Side-chain edits to a helical minibinder against a BIG2 domain-containing protein

An arginine on one strand of the target was the most distinctive residue of the site, offering both a positive charge and a long aliphatic stem to pack against. The target was a BIG2 domain-containing protein from an Armatimonadota bacterium, possibly a single domain of it, and the binder was an 87-residue minibinder. All structures and outcomes reported here were computed with a structural model and, however plausible, have not been verified by measurement.

Target sequence: MSETQYWDVFPKSIKVSKVAYPVSVSLTLRGTPRGTVIFESANTGVATVSAEGVVSLGTTLGGSEITVYDSDDRDSVRFVRVEVVEYGKSDIQVS

Starting binder sequence: NSEESEIEELEKILDILFKILEILQTIYMSLASIASYIERNGSEGSKKILFLLLIIIFILQQIIQSLQKRIAEVEAEIEEKKKKEQS

Co-folded model of the target and the binder:
């Protein structure tokens, strides 16, 4: 019976406007996971993430969720929300 | 003991470093969006502005990477002091 060690991942949200070339945002761990931290993107068409936690996004509109979990503590899961939106988009439409 | 006090000081430093990181990453993402806007909607005259902005974005990336390295160093120090406290 092992205790869950404190750890977390930042930032919790990454939002960019659509760009011509991908931008990269490195995820940063705080605390000490028990094992290896694994990163997975739900929608790799919008955003990919490396084994080192480098998120690449920006050229495809949409959303994804990055799942971040501890290989040695399966209940220890964190999420990072990723969004790529059209530049200048708002709730207010100008025609 | 003095290890506990040092860990508390390092945790406070870590809180500050993560707040700075959040700010810098937010600025980075905003600048990338502005660069995209200029690239899409700019004229010949905006090429110099775009070039300078891309240099600024690159420098900001280097600062963010340096900050992330510093965060890792502080976290390693906290872990070492916690091990000594338990021995």
């Amino acid at each position: 019976m092992s205790e869950t060690q404190y750890w977390d991942v930042f930032p919790k949200s990454i939002k960019v406007s659509k760009v011509a070339y991908p931008v990269s945002v490195s995820l940063t761990l705080r605390g000490t996971p028990r094992g290896t931290v694994i990163f997975e993107s739900a929608n790799t068409g919008v955003a990919t993430v490396s084994a080192e936690g480098v998120v690449s996004l920006g050229t495809t509109l949409g959303g994804s969720e990055i799942t971040v979990y501890d290989s040695d503590d399966r209940d220890s899961v964190r999420f990072v929300r990723v969004e790529v939106v059209e530049y200048g988009k708002s709730d207010i439409q100008v025609s | 003991n003095s290890e506990e006090s040092e860990i508390e000081e390092l945790e406070k430093i870590l809180d500050i470093l993560f707040k700075i990181l959040e700010i810098l990453q937010t600025i980075y993402m905003s600048l990338a969006s502005i660069a995209s806007y200029i690239e899409r909607n700019g004229s010949e005259g905006s090429k110099k502005i775009l070039f300078l902005l891309l240099i600024i974005i690159f420098i900001l990336q280097q600062i963010i990477q340096s900050l992330q390295k510093r965060i890792a160093e502080v976290e390693a120090e906290i872990e070492e002091k916690k091990k000594k406290e338990q021995s």

In the starting design, the binder's first helix ran from that arginine, target Arg30, past Thr28 and Ser26 to Val19 and Tyr87. The second helix touched target Ser26, Thr28, Gly31 and Thr32. Each set of edits was made to the best design so far and compared with it.

With L21V/E79S, predicted binding was much weaker. Binder Leu21, in the first helix, had packed against target Thr28, while Glu79, in the second, had hydrogen bonded to and packed against target Thr32. Both shorter replacements only grazed their partners. Binder Glu75 gained packing on target Gly31, but the salt bridge from binder Glu11 to target Arg30 disappeared.

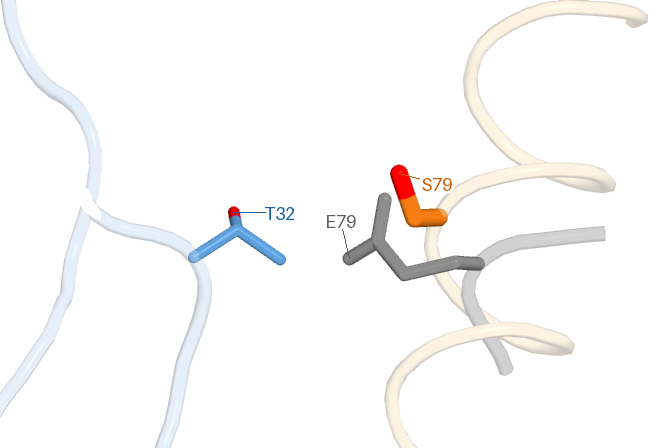
The E79S edit beside target Thr32, with the old side chain in gray, the new one in orange and target residues in blue. The close-ups each come from a single predicted structure, whose polar contacts are dashed; only those that persist from model to model count as bonds in the text.

The S33Y/S36I/R40N design came out far behind in the prediction. Binder Ser33 and Ser36 had hydrogen bonded to the target backbone at Ser17 and Lys18, respectively, and binder Arg40 had sat near the like charge of Lys18. The model could not place the variant reliably. Two much larger side chains may have crowded this end of the first helix.

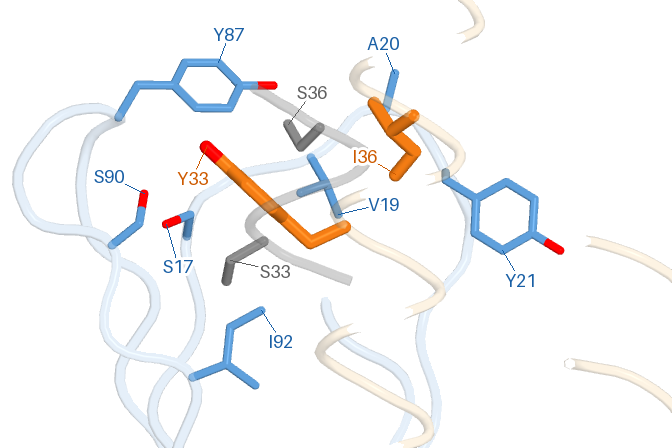
The S36I and S33Y edits among target Ser17, Val19, Ala20, Tyr21, Tyr87 and Ile92.

E11A/F18L was markedly inferior by the score. Binder Glu11 had formed a salt bridge with target Arg30, and binder Phe18 had packed against target Phe10, Thr28 and Arg30. No dependable complex emerged, perhaps because the arginine lost a countercharge and an aromatic neighbor together.

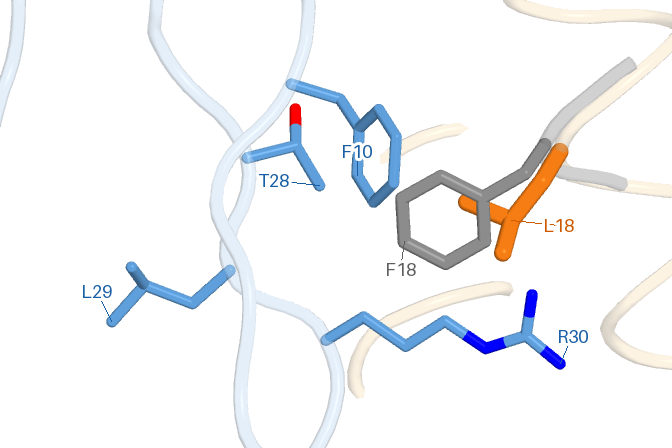
The F18L edit, laid onto the earlier design's pose, with target Phe10, Thr28 and Arg30.

Predicted binding fell sharply with F18M/E75Q. Methionine kept binder position 18 hydrophobic but lacked the flat ring that had lain against target Phe10 and Arg30. Glutamine neutralized binder Glu75, which had hydrogen bonded to the backbone of target Gly31. The binding arrangement was uncertain, and neither edit could be singled out.

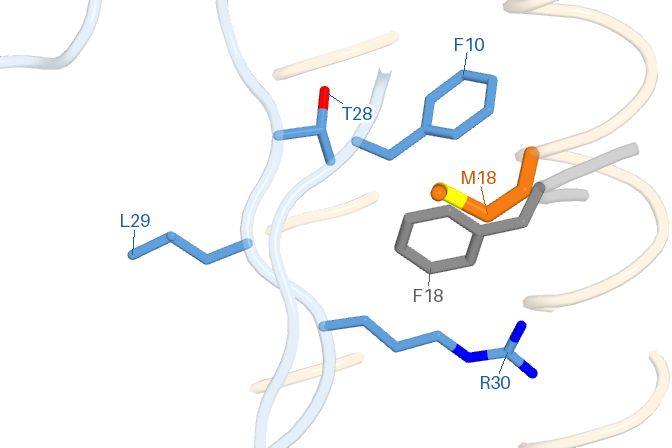
The F18M edit near target Phe10, Thr28, Leu29 and Arg30.

E11D/S36T/I71F finished well behind in the prediction. The shorter binder Asp11 scarcely reached target Arg30, and binder Thr36 kept the packing on target Val19 but not the hydrogen bond to the Lys18 backbone. In the second helix, Phe71 covered target Thr28 and Arg30, where isoleucine had met only Thr28. Binder Leu21 lost its own packing on Thr28, possibly displaced by the new ring.

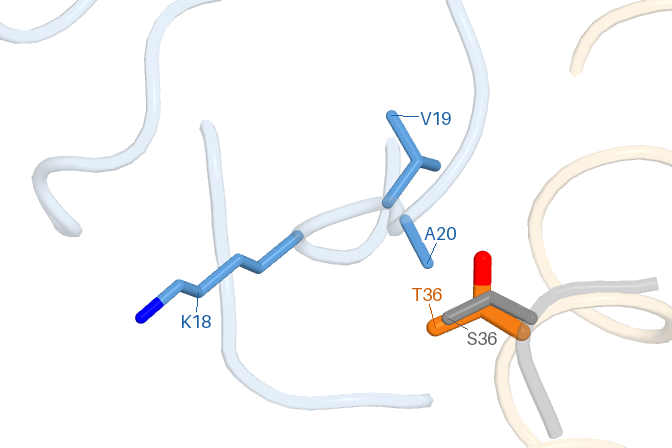
The S36T edit next to target Lys18, Val19 and Ala20.

For E11R/A32F, predicted binding was far weaker. The first edit turned a salt-bridge partner of target Arg30 into a like charge. The second put a large ring where binder Ala32 had just brushed target Val19 and Val23. Repulsion and crowding were both plausible, but the model gave no reliable structure to distinguish them.

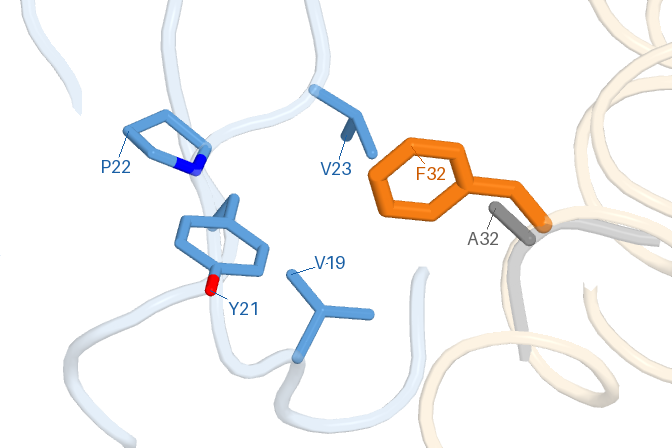
The A32F edit, overlaid on the earlier design's pose, with target Val19, Tyr21, Pro22 and Val23.

The single edit L14Y proved greatly inferior by the score. Binder Leu14 had packed against target Arg30, and with tyrosine there the binder no longer found a well-defined position. This suggested that the space beside the arginine suited a compact aliphatic group better than a long, rigid phenol.

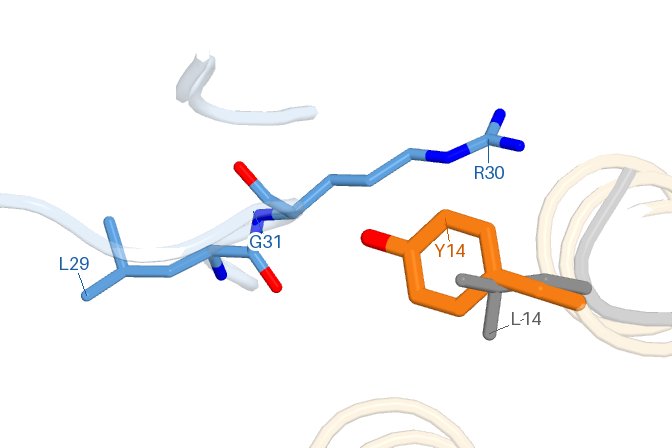
The L14Y edit, placed on the earlier design's pose, beside target Leu29, Arg30 and Gly31.

Y28L/R40W/E79H came out a long way behind in the prediction. Binder Tyr28 had packed on target Val23 and hydrogen bonded to the Ser24 backbone, a bond that a leucine side chain cannot make. Tryptophan replaced charge with bulk near target Lys18, and histidine replaced the acid bonded to target Thr32. The complex was too uncertain to apportion the loss.

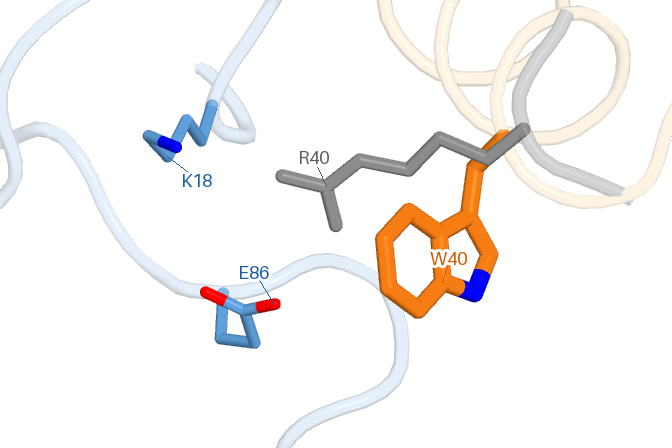
The R40W edit, laid onto the earlier design's pose, near target Lys18 and Glu86.

With D15N/F18Y/R40E, predicted binding was considerably weaker, and no trustworthy placement was found. Binder Asp15 had formed a salt bridge with target Arg30, which neutral asparagine could not retain. Tyrosine added a hydroxyl to the ring packed against target Phe10. Any benefit from reversing the binder's charge near target Lys18 could not be seen in this combination.

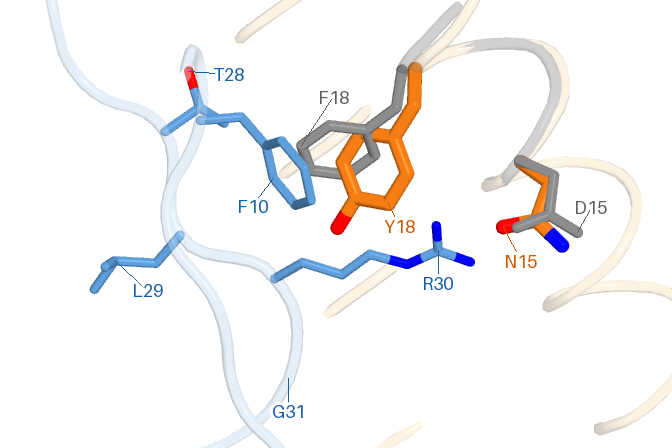
The F18Y and D15N edits, overlaid on the earlier design's pose, with target Phe10, Thr28, Arg30 and Gly31.

By the score, Q25E/I34M was far inferior. Binder Gln25 had hydrogen bonded to the backbone of target Ser26, whereas binder Ile34 had made only marginal contact with target Tyr87. Glutamate lacks the amide's hydrogen bond donor and is costly to bury, which might explain why the variant had no settled position, although the methionine could also have contributed.

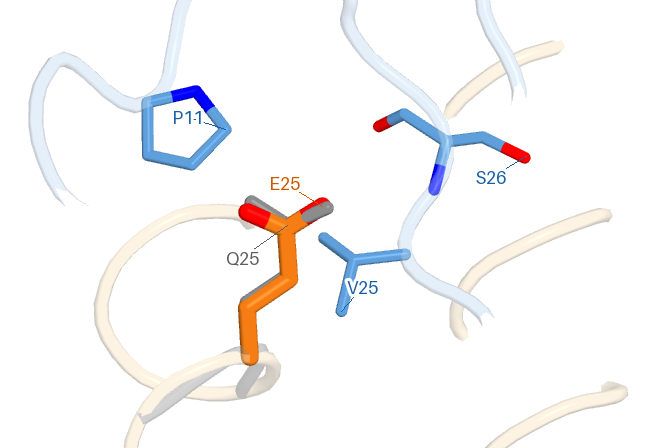
The Q25E edit, placed on the earlier design's pose, beside target Pro11, Val25 and Ser26.

Q68L/E75L left predicted binding much weaker. In the binder's second helix, Gln68 had hydrogen bonded to target Thr28 and the Ser26 backbone, and Glu75 to the backbone of target Gly31. Leucine side chains could make none of these bonds. The model failed to seat the binder with confidence, consistent with polar target groups being left without partners.

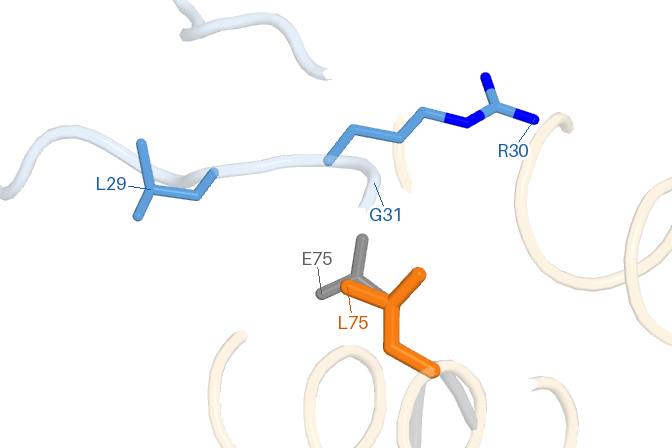
The E75L edit, laid onto the earlier design's pose, near target Leu29, Arg30 and Gly31.

The L21F/Q61N design trailed by a wide margin in the prediction. Phenylalanine enlarged the binder residue packed against target Thr28, while asparagine shortened binder Gln61, which had hardly touched target Ser24. The ring may have been too large for its space, but the resulting structure was too doubtful to show this.

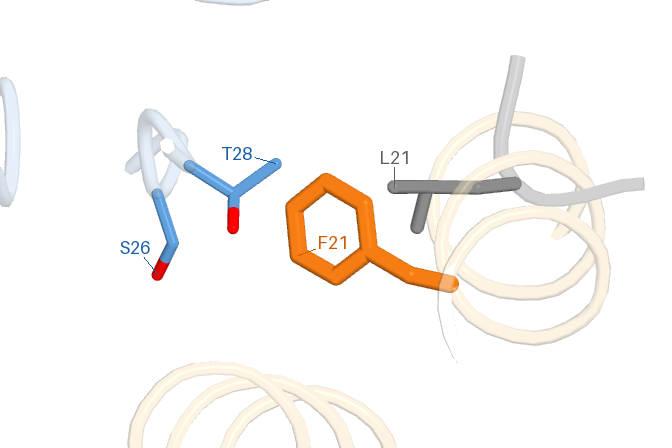
The L21F edit with target Ser26 and Thr28.

L21V on its own was substantially inferior by the score. Valine, shorter than leucine and less favorable in a helix, kept only a faint contact with target Thr28. Farther along the binder, Glu39 gained packing on target Tyr21 and Arg40 on target Tyr87, while Ser33 lost its bond to the backbone of target Ser17. Leucine's reach therefore seemed to help seat the whole helix.

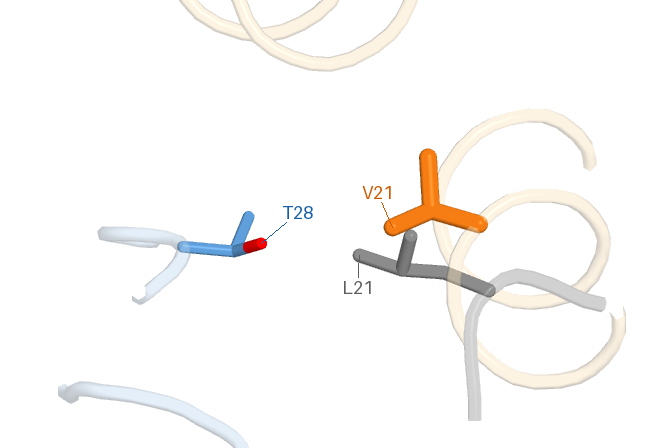
The L21V edit facing target Thr28.

Predicted binding was also far weaker after E75D alone. Aspartate preserved the charge of binder Glu75 but was one methylene shorter, and the model could not settle on a complex. Negative charge alone was apparently not enough for the position facing the backbone of target Gly31.

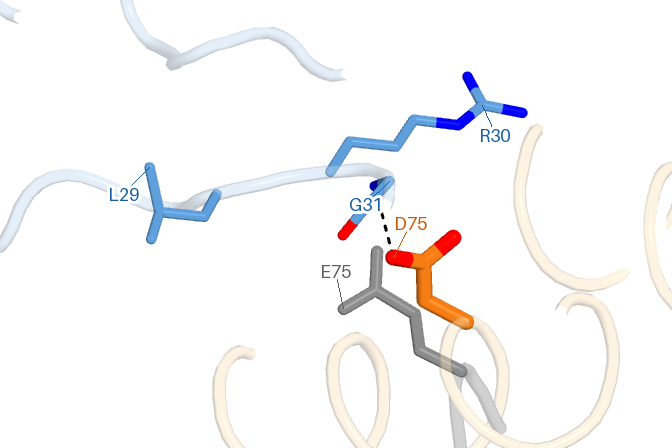
The E75D edit beside target Leu29, Arg30 and Gly31.

L21V/Q61L came out behind in the prediction. Binder Val21 again only skimmed target Thr28, and binder Ser33 again lost its bond to the backbone of target Ser17. Binder Leu61 made no persistent contact with the target, so the contacts did not explain why the setback was milder than with L21V alone.

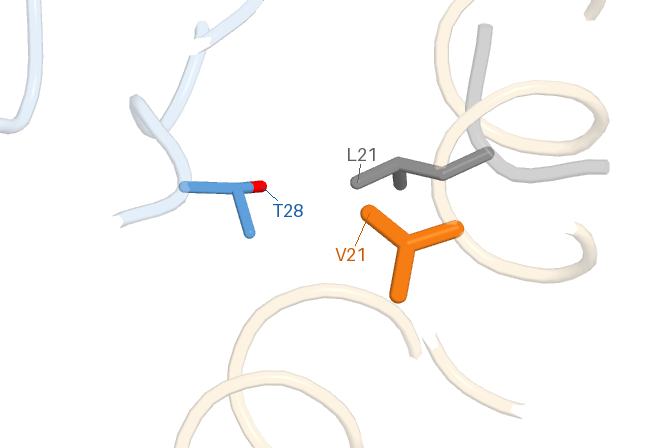
The L21V edit and target Thr28.

E11Q/F18M/S33P was heavily inferior by the score and yielded no reliable complex. The binder gave up an acid paired with target Arg30 and the ring packed against target Phe10. Proline also removed the hydroxyl bonded to the backbone of target Ser17 and could have kinked the first helix. Any of these changes might have been responsible.

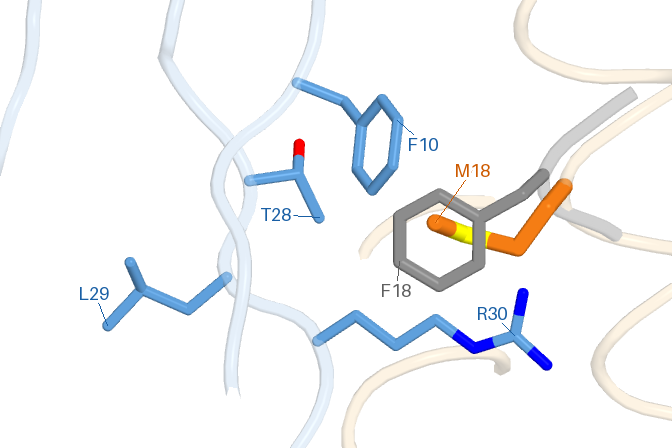
The F18M edit, overlaid on the earlier design's pose, with target Phe10, Thr28 and Arg30.

With Y37Q/R40E, predicted binding was stronger. Binder Tyr37 had simply packed against target Tyr87, whereas glutamine both packed against it and formed a hydrogen bond. Glu40 made no lasting contact, but it removed the binder's positive charge from the vicinity of target Lys18. The new bond, the relief of repulsion or both could have helped. Both edits were carried forward into a new best design so far.

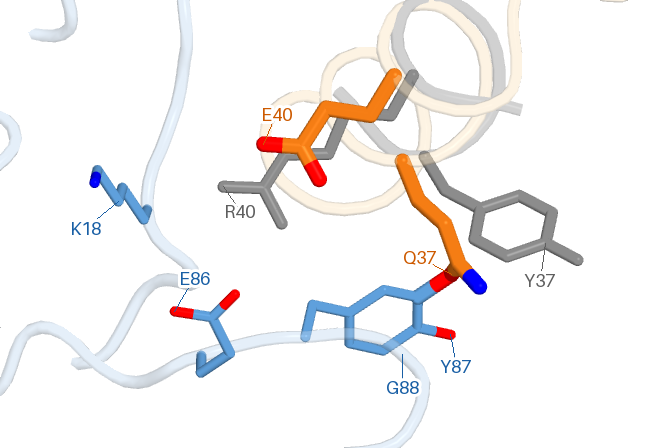
The Y37Q and R40E edits near target Lys18, Glu86, Tyr87 and Gly88.

Adding M29L gave a design that came out ahead in the prediction. In the design it was made from, binder Met29 had packed against target Val16 and Val25. Leucine kept these contacts and also reached target Val23 and Ile92, while binder Thr26 gained packing on target Val94. The branched side chain appeared to fill this hydrophobic patch more fully than the linear one, and the edit was retained.

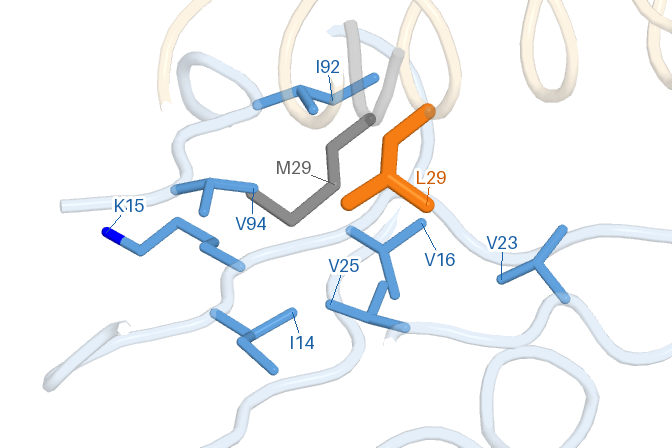
The M29L edit among target Ile14, Val16, Val23, Val25, Ile92 and Val94.

E8R/S33V/E75N was superior by the score to the best design so far. Binder Ser33 had by then only brushed target Ser17, Val19, Tyr87 and Ile92, and valine packed against all of them, as might be expected in a largely nonpolar recess. Binder Glu75 had likewise become only a glancing contact, whereas asparagine packed on target Arg30 and Gly31 and hydrogen bonded to the Gly31 backbone. Asparagine is about as long as aspartate, so its neutral, hydrogen-donating amide may have mattered, though the two were tried in different backgrounds. Binder position 8 had no stable target contact before or after. All three edits were kept, with their separate contributions unresolved.

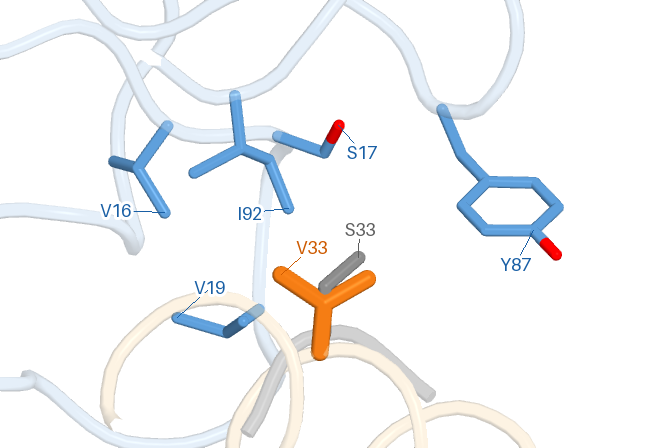
The S33V edit surrounded by target Val16, Ser17, Val19, Tyr87 and Ile92.

This design was the best overall, differing from the start by E8R/M29L/S33V/Y37Q/R40E/E75N. Its predicted binding was much stronger than that of the starting design, and its interface was modelled with confidence.

Final binder sequence: NSEESEIRELEKILDILFKILEILQTIYLSLAVIASQIEENGSEGSKKILFLLLIIIFILQQIIQSLQKRIAEVNAEIEEKKKKEQS

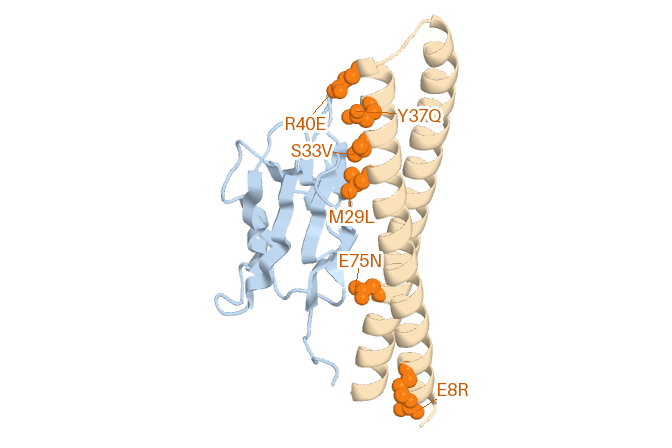
The whole final complex, with the target in pale blue, the binder in pale orange and side chains that differ from the start as orange spheres.

Taken together, the predictions favored surrounding target Arg30 with the binder's acidic Glu11 and Asp15 and its nonpolar Leu14 and Phe18. Target Thr28 was best served by packing from binder Leu21 and Ile71. Binder Gln25, Tyr28, Ser36, Gln68, Asn75 and Glu79 supplied hydrogen bonds, many of them to exposed target backbone. The hydrophobic surface around target Val16, Val19, Val23, Val25 and Ile92 suited branched aliphatic side chains at binder positions 29 and 33. Near target Tyr87 and Lys18, binder Gln37 and Glu40 were favored as a pair, although Gln37 kept only its packing in the final model.

The clearest changes to avoid, each tested alone, were tyrosine at binder position 14, valine at 21 and aspartate at 75. Combined edits also argued, less directly, against altering the acids or the phenylalanine around target Arg30, adding large rings at binder positions 21, 32, 33 or 71, placing proline in the first helix, or exchanging hydrogen-bonding side chains for leucine.